# Two-helix minibinder against Flavobacterium ester cyclase: variant notes

The target was an ester cyclase from Flavobacterium, and the binder was a 78-residue minibinder. All structures, contacts and rankings on this page were computed, and none has been checked by experiment.

Target sequence: MKINKEEMVKGLTTSEIESIKTFYTIWGTKQPELLDEICTPDWKDVPLLPNQAAGPKGLQDIIKGFTTDFPDIEINILEIFGTHERAAVRAEIVFTHNKELIGIPATDKKVSVAIHEFHYLKDGKITHTWHLEDWFGLLMQSGGFKPNN

Starting binder sequence: KKSSRIYALEMAFQFQLFNIEIVMPLVRELQKLAREEDDDDDNKGEILSKLDDMLEELERQRKYYQRFLKALEEILKN

The two are predicted to dock like this:
Amino acid sequence: MKINKEEMVKGLTTSEIESIKTFYTIWGTKQPELLDEICTPDWKDVPLLPNQAAGPKGLQDIIKGFTTDFPDIEINILEIFGTHERAAVRAEIVFTHNKELIGIPATDKKVSVAIHEFHYLKDGKITHTWHLEDWFGLLMQSGGFKPNN
Amino acid sequence: KKSSRIYALEMAFQFQLFNIEIVMPLVRELQKLAREEDDDDDNKGEILSKLDDMLEELERQRKYYQRFLKALEEILKN
């Protein structure tokens, strides 16, 4: 008996894929509370930023702050794939860069920051996320590295 | 001030480089698991190809961050 073969098209179950899609779409829809439904209570965000609380609460606070500063932010998933409760994601963060961010002065442009993330999952819920944002790519969109006066 | 912003950027890029070094073994572990799947798995070849692409991109970024970080350190010395 074969069930859910179509749900394994990217090496992941439909449940795993839907949790991952929600993990990213909540930035654009501004629904950080949904993290409690798609992550385990002990979910680990790696790395934690300074002053970030552990677990879903910490990321919920970050989403609220970031979406306030950059209200047009969205994360566009480009690829989801994986196997054995492990998922790799290629995506892009898109927003209007009208405020200084991580030492990069505002460009007043709509920018795209590549991200590569890796998730562990258990029973359709995310247990760990390792996140990598290509901030060098943002610097290149600003016209290269130039120290401000 | 200007040096404060450059220092913050250097710290952020050092942190990014460190995190790339953490993620690459995770990707390699997934490659190992995917190679252990049956050869008649419809998704095996595609997953392995995508993992190769991801490792190549992460290695490209690692080299870029190393070079850029060195440039930032030179600026901070002056």

## The site

The starting binder was modelled as two helices joined by an acidic loop, and both helices lay against the target. The middle of the site was a strand surface where nonpolar target residues (Phe81, Ala88, Phe118, Trp130, Leu132) sat among charged or polar ones (Glu79, Arg86, His116). Binder residues Val23, Leu26 and Leu30 covered this surface from helix 1, and Lys50, Leu51 and Met54 covered it from helix 2.

At one end, target Glu133, Asp134 and Phe136 met binder Gln16, Phe13 and Tyr65. Further along, target Phe145 met binder Phe68, Leu72 and Ile75. At the opposite end, target Lys10 lay near binder Ile47.

Each variant below was compared with the baseline, meaning the best design so far. A variant became the new baseline only if it ranked better.

## N19E

Binder Asn19, on helix 1, rested against target Pro47. The mutation replaced its neutral amide with a negatively charged carboxylate.

The change was predicted to be neutral. Glu19 kept the Pro47 contact, reached target Leu132, and formed a hydrogen bond with target His131. It also came close to target Glu133, which carries the same charge. The new hydrogen bond and this repulsion may have roughly cancelled.

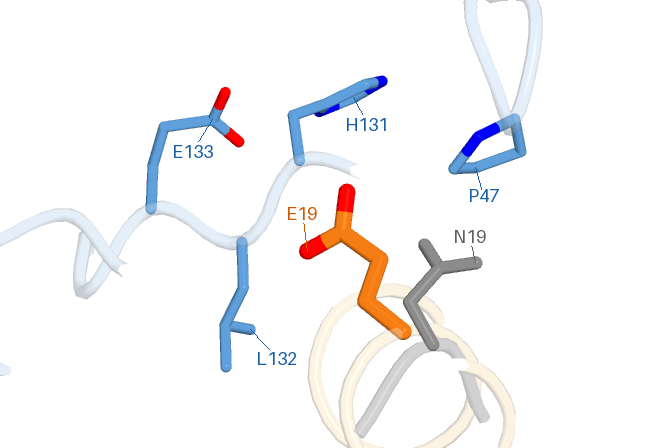
Close-up of N19E with target Pro47, His131, Leu132 and Glu133; the old side chain is gray, the new one orange and the target's residues blue. In every panel, a dashed line is a polar contact in that particular model; the description keeps to bonds found in a majority of the models.

## M54Q

Binder Met54 sat mid-helix 2, against target Ala88 and His116. Glutamine is similar in length but ends in a polar amide.

The calculation disfavored this variant. Gln54 made only loose contact with target Phe81, Ala88, Val89 and His116, and gained no hydrogen bond. Elsewhere, binder Arg5 exchanged its salt bridge with target Glu100 for a hydrogen bond to the backbone of Gly103. A likely reason for the lower rank is that a polar group was placed on a mostly nonpolar patch without a partner.

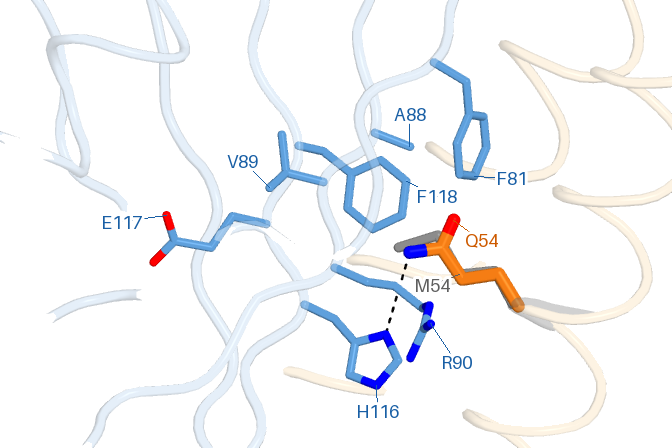
Close-up of M54Q with target Phe81, Ala88, Val89, Arg90, His116, Glu117 and Phe118.

## F68M and L72V

These two mutations fell near the end of helix 2. Binder Phe68 packed against target Phe136 and Phe145, and binder Leu72 against Phe145.

The pair ranked better and became the baseline. Local contacts do not explain why: Met68 shifted to target Pro147, and Val72 had no lasting contact with the target. Further away, binder Val23 and Val27 gained contact with target Phe118, and Met54 with Phe81. A better fit in the middle of the site may have outweighed the losses at its edge, but the two mutations were not separated.

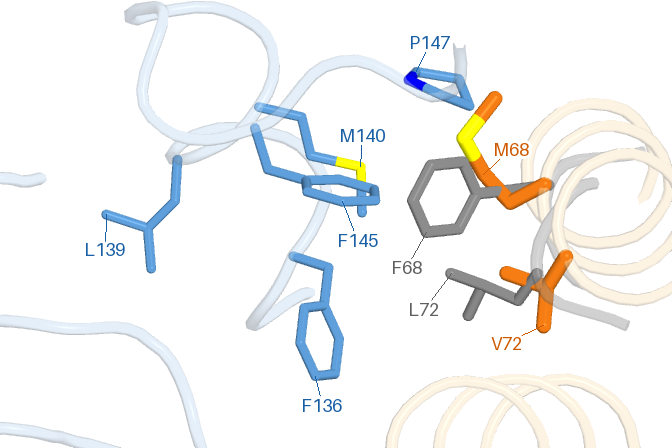
Close-up of F68M and L72V with target Phe136, Leu139, Met140, Phe145 and Pro147.

## E57D

Binder Glu57, on helix 2, lay at the fringe of target His116. Aspartate keeps the negative charge on a side chain one carbon shorter.

This variant was predicted to be neutral. Asp57 formed a hydrogen bond with His116, and binder Met68 regained contact with target Phe145, yet neither moved the ranking. Since the charge was unchanged, the swap was probably too conservative to matter much.

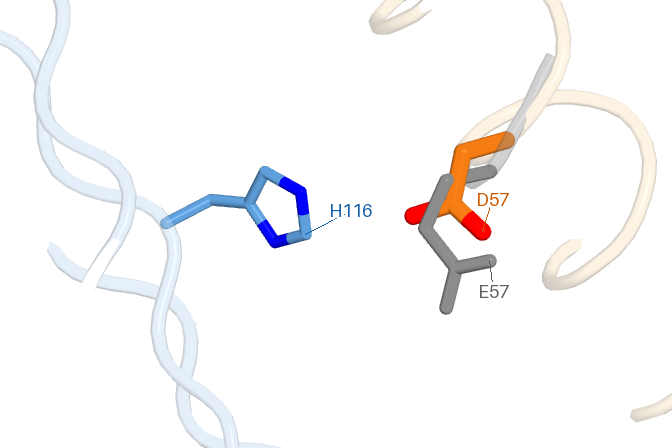
Close-up of E57D with target His116.

## L9V and L58K

Binder Leu9, on helix 1, packed against target Phe145. Binder Leu58, on helix 2, brushed target His116 and Leu132. The variant shortened the first side chain and put a positive charge at the second.

It ranked far worse, and neither new side chain could be placed reliably by the model. A charged lysine beside nonpolar Leu132 is a plausible cause, though the loss of bulk at position 9 could also have contributed.

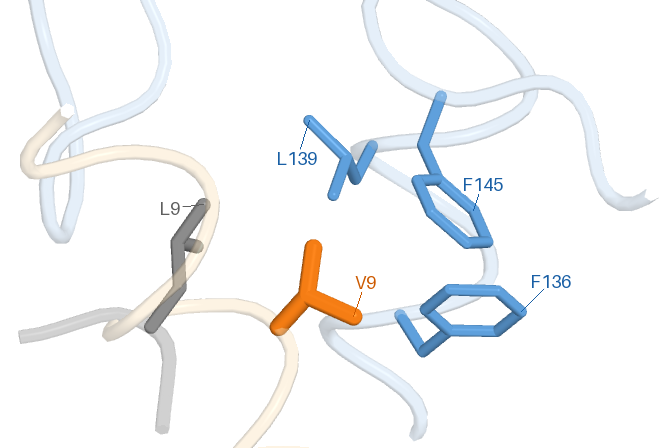
Close-up of L9V with target Phe136, Leu139 and Phe145.

## Y64I

Binder Tyr64, on helix 2, touched the edges of target Phe136 and Met140. Isoleucine removed both the aromatic ring and the hydroxyl.

The predicted effect was neutral. Ile64 packed more firmly on Phe136, while binder Leu30 lost its contact with target Arg86. Phe136 is nonpolar, so an aliphatic side chain can probably cover it about as well as an aromatic one here.

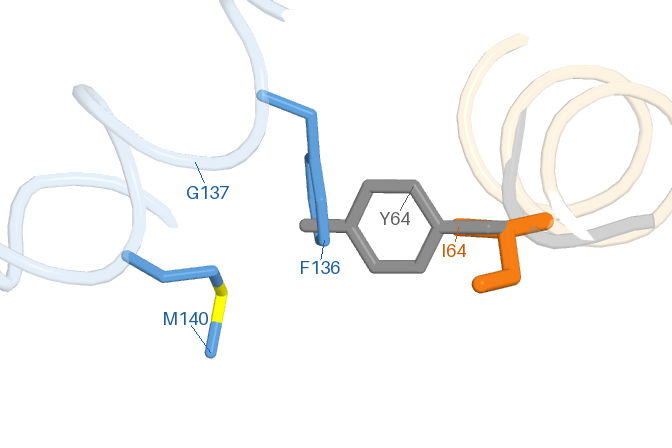
Close-up of Y64I with target Phe136, Gly137 and Met140.

## M54K

This variant returned to binder Met54, which in the current baseline touched target Phe81, Ala88, His116 and Phe118. Lysine is long, like methionine, but positively charged.

The mutation was predicted to be strongly deleterious, and the model found no trustworthy position for Lys54. The likely reason extends the one given for M54Q: this patch suits a nonpolar side chain, and a full charge is harder to bury than a neutral amide.

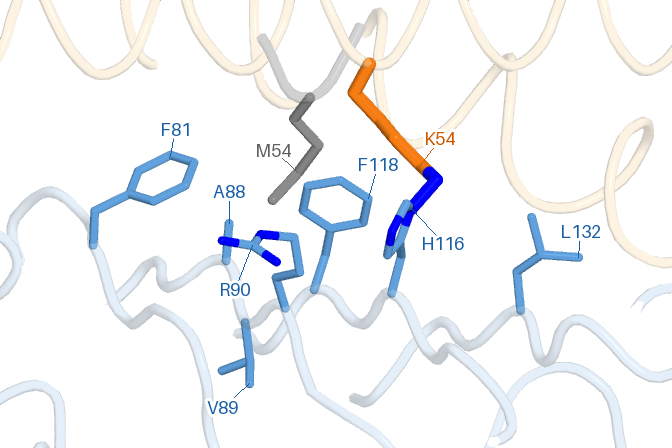
Close-up of M54K with target Phe81, Ala88, Val89, Arg90, His116, Phe118 and Leu132.

## I22R

Binder Ile22, on helix 1, only grazed target Trp130. The mutation introduced a much longer, positively charged side chain.

The calculation favored it, and Arg22 joined the baseline. Arg22 packed against both target Val46 and Trp130. The extra length probably let its carbon chain cover nonpolar surface that isoleucine could not reach, with the charge free to stay in water. As a single mutation, it could be credited with the gain directly.

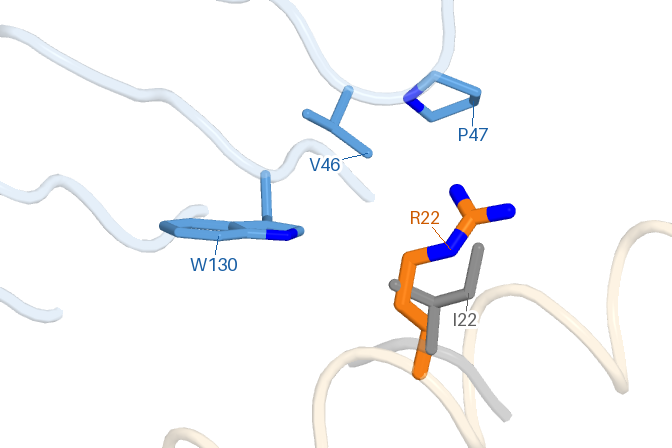
Close-up of I22R with target Val46, Pro47 and Trp130.

## Q61L and Y65K

Both residues lay on helix 2. Binder Gln61 skimmed target His116 and Leu132, while binder Tyr65 made a hydrogen bond to target Asp134 and packed on Phe136.

Together, the mutations were predicted to destabilize the complex severely. Lys65 formed a salt bridge with Asp134 but lost the contact with Phe136, and Leu61 only skirted His116. Binder Val23 and Val27 also came away from target Phe118. Tyrosine can serve a nonpolar and a polar neighbor at once, which may be why a salt bridge alone did not compensate; the share due to Q61L is unknown.

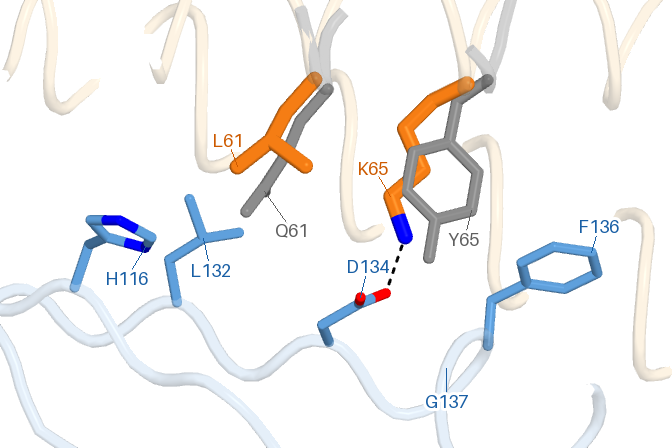
Close-up of Y65K and Q61L with target His116, Leu132, Asp134, Phe136 and Gly137.

## K50Q

Binder Lys50, on helix 2, formed a salt bridge with target Glu79 and packed on Phe81. Glutamine is neutral and slightly shorter.

The variant ranked worse. Gln50 still packed on Phe81 and made a hydrogen bond to Glu79, so the contact was altered rather than lost. The simplest inference is that a negatively charged partner favors a positive charge over a neutral amide.

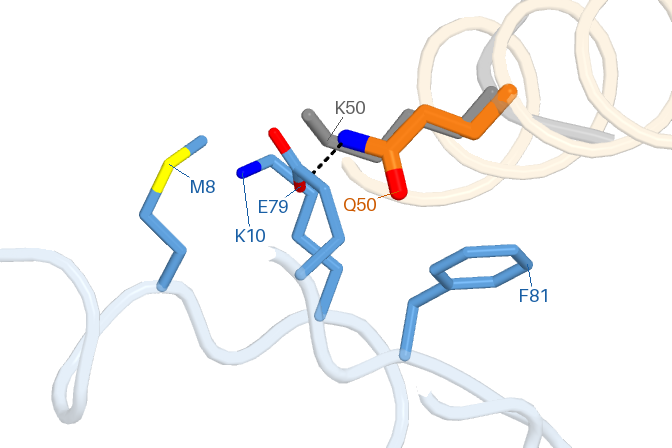
Close-up of K50Q with target Met8, Lys10, Glu79 and Phe81.

## Q16M and I47W

Binder Gln16, on helix 1, made a side-chain hydrogen bond to the backbone of target Glu133. Binder Ile47, near the start of helix 2, packed on target Lys10. One mutation removed a polar group, and the other added a large aromatic.

This combination fell far below the baseline. Met16 packed on target Leu132 and Phe136, and Trp47 stayed on Lys10, so nonpolar contact was not lacking at either position. The missing hydrogen bond at position 16 and the bulk at position 47 are both possible causes, and the variant cannot tell them apart.

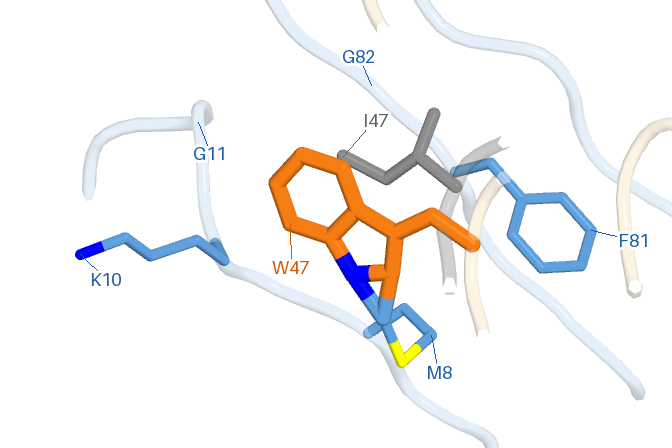
Close-up of I47W with target Met8, Lys10, Gly11, Phe81 and Gly82.

## L51M

Binder Leu51, on helix 2, packed on target Phe81. Methionine is also nonpolar, but longer and more flexible.

Despite its modest chemistry, the mutation was strongly disfavored by the calculation. Met51 still packed on Phe81. Binder Val23 and Val27 lost target Phe118, while Leu30 gained it. These contacts do not clearly account for so large a drop; a poorer fit of the longer side chain is only a possibility.

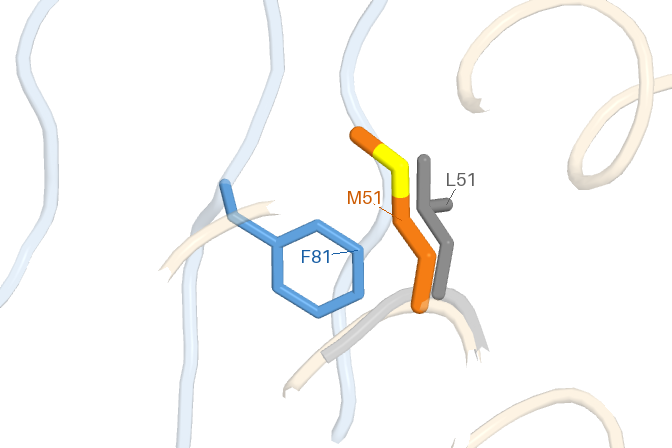
Close-up of L51M with target Phe81.

## Q16L and E29Q

Binder Gln16 again held the backbone of target Glu133. Binder Glu29, also on helix 1, formed a salt bridge with target Arg86 and a hydrogen bond with Tyr120. Both mutations removed polarity or charge.

The variant ranked far worse. Leu16 had only slight contact with target Leu132, Glu133 and Phe136. Gln29 kept the hydrogen bond to Tyr120 but not the salt bridge. Losing two polar interactions at once is a reasonable explanation, with no way to say which mattered more.

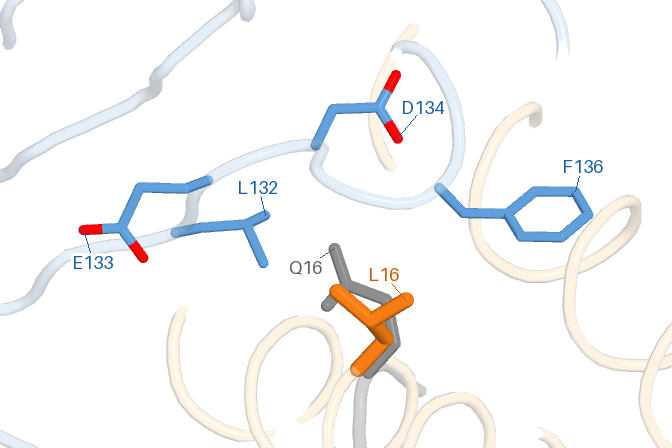
Close-up of Q16L with target Leu132, Glu133, Asp134 and Phe136.

## L9F, F13W and E29R

Three helix 1 residues changed together. Binder Leu9 packed on target Phe145, Phe13 on Phe136, and Glu29 bonded to Arg86 and Tyr120 as before.

A large loss was predicted. The new aromatics were well occupied: Phe9 packed on target Leu139 and Phe145, and Trp13 on Phe136 and Phe145. Arg29, however, faced target Arg86, so an attraction had become a repulsion. That reversal is the most obvious suspect, although the larger side chains were not tested without it.

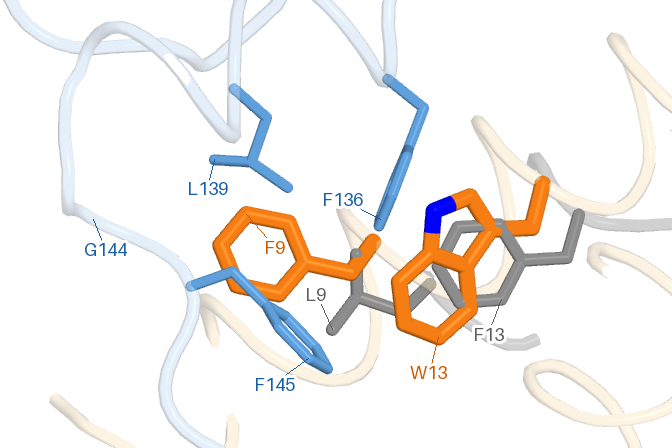
Close-up of L9F and F13W with target Phe136, Leu139, Gly144 and Phe145.

## V23G

Binder Val23, in the middle of helix 1, packed on target Phe118. Glycine removed the side chain altogether.

The ranking hardly moved. Gly23 was left at the margin of target Trp130, but binder Asn19 packed on Trp130 and formed hydrogen bonds with it. Those new contacts may have made up for the lost nonpolar one.

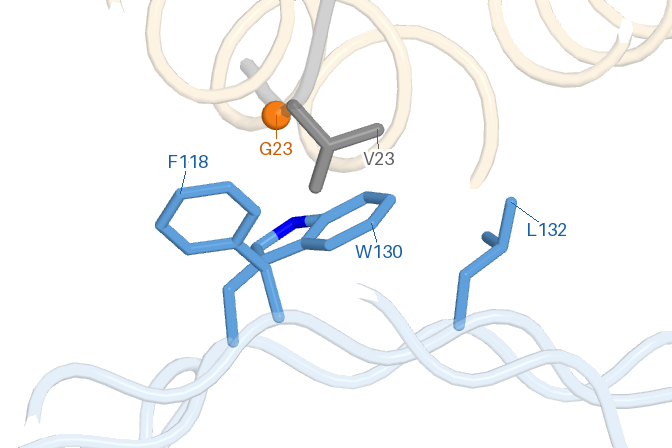
Close-up of V23G with target Phe118, Trp130 and Leu132.

## K2R, I47V and L51A

Binder Lys2, near the start of helix 1, had no lasting contact with the target. Ile47 packed on target Lys10, and Leu51 on Phe81. The last two mutations trimmed nonpolar side chains.

The trio ranked better, and all three mutations entered the baseline. Val47 moved to target Gly82, Ala51 stayed on Phe81, and Arg2 still touched nothing. Binder Leu30 gained target Phe81 and Phe118, although the salt bridge between binder Glu46 and target Lys10 disappeared. Smaller side chains on helix 2 may have given Leu30 room to pack, but the credit cannot be divided.

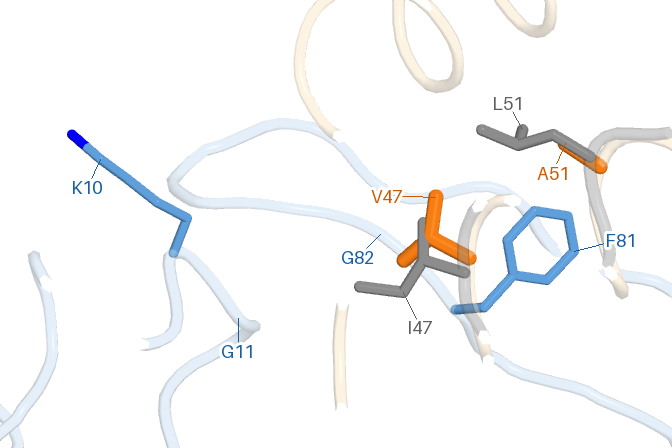
Close-up of I47V and L51A with target Lys10, Gly11, Phe81 and Gly82.

## V23S

In the new baseline, binder Val23 packed on target Leu132. Serine is smaller and polar.

The calculation rated the change neutral. Ser23 sat against target Phe118, and binder Val27 did too, while Leu30 gave up Phe118 and Thr83 for Ala88. With contacts both won and lost, the small side chain was apparently tolerated, much as glycine had been.

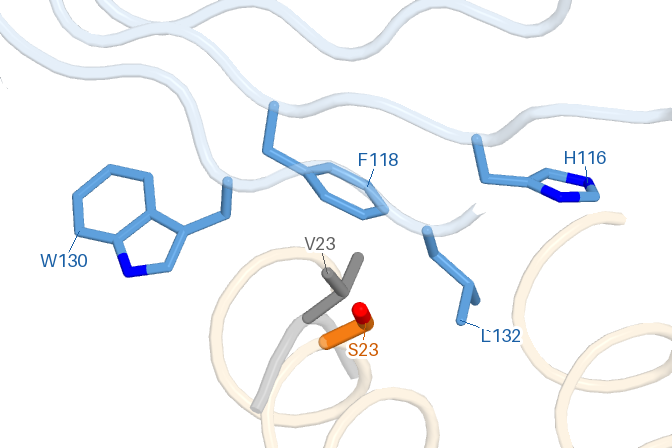
Close-up of V23S with target His116, Phe118, Trp130 and Leu132.

## The final design

The best design carried F68M, L72V, I22R, K2R, I47V and L51A, and ranked far better than the starting binder. Its modelled interface was confident.

Final binder sequence: KRSSRIYALEMAFQFQLFNIERVMPLVRELQKLAREEDDDDDNKGEVLSKADDMLEELERQRKYYQRMLKAVEEILKN

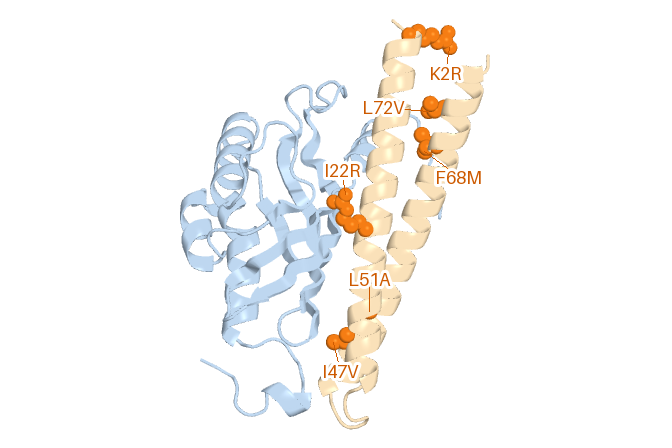
The whole final complex, with the target pale blue, the binder pale orange, and the side chains that differ from the start shown as orange spheres.

## What this target wants from a binder

The predictions favored a nonpolar center with charges matched around it. Position 54 gave the clearest lesson: methionine suited the patch formed by target Phe81, Ala88 and His116, glutamine was worse, and lysine was far worse. Leu26 and Leu30 covered neighboring nonpolar surface in the final model, but neither was mutated.

Charge mattered where the target offered a partner. Position 50 favored a positive side chain beside target Glu79. Position 29 appeared to need a negative one facing Arg86, though both replacements were tested alongside other mutations. Position 22 favored a long arginine over target Val46 and Trp130.

At the Glu133 to Phe136 end, the predictions were consistent with keeping Gln16 for its backbone hydrogen bond and Tyr65 for its combined ring and hydroxyl. Neither was changed alone, so both lessons remain provisional.

Size needed care on helix 2. Methionine at position 51 was strongly disfavored, while alanine there and valine at 47 belonged to a favored trio. Tryptophan at 47 appeared only in a poor pair. Near the end of the helix, Met68 and Val72 were favored together, although their own contacts do not show why.

Positions 19, 23, 57 and 64 tolerated the changes tried, which makes them candidates for adjusting other properties. The main things to avoid, on these predictions, are polar or charged groups at position 54, loss of the positive charge at 50, and, more tentatively, a positive charge facing Arg86.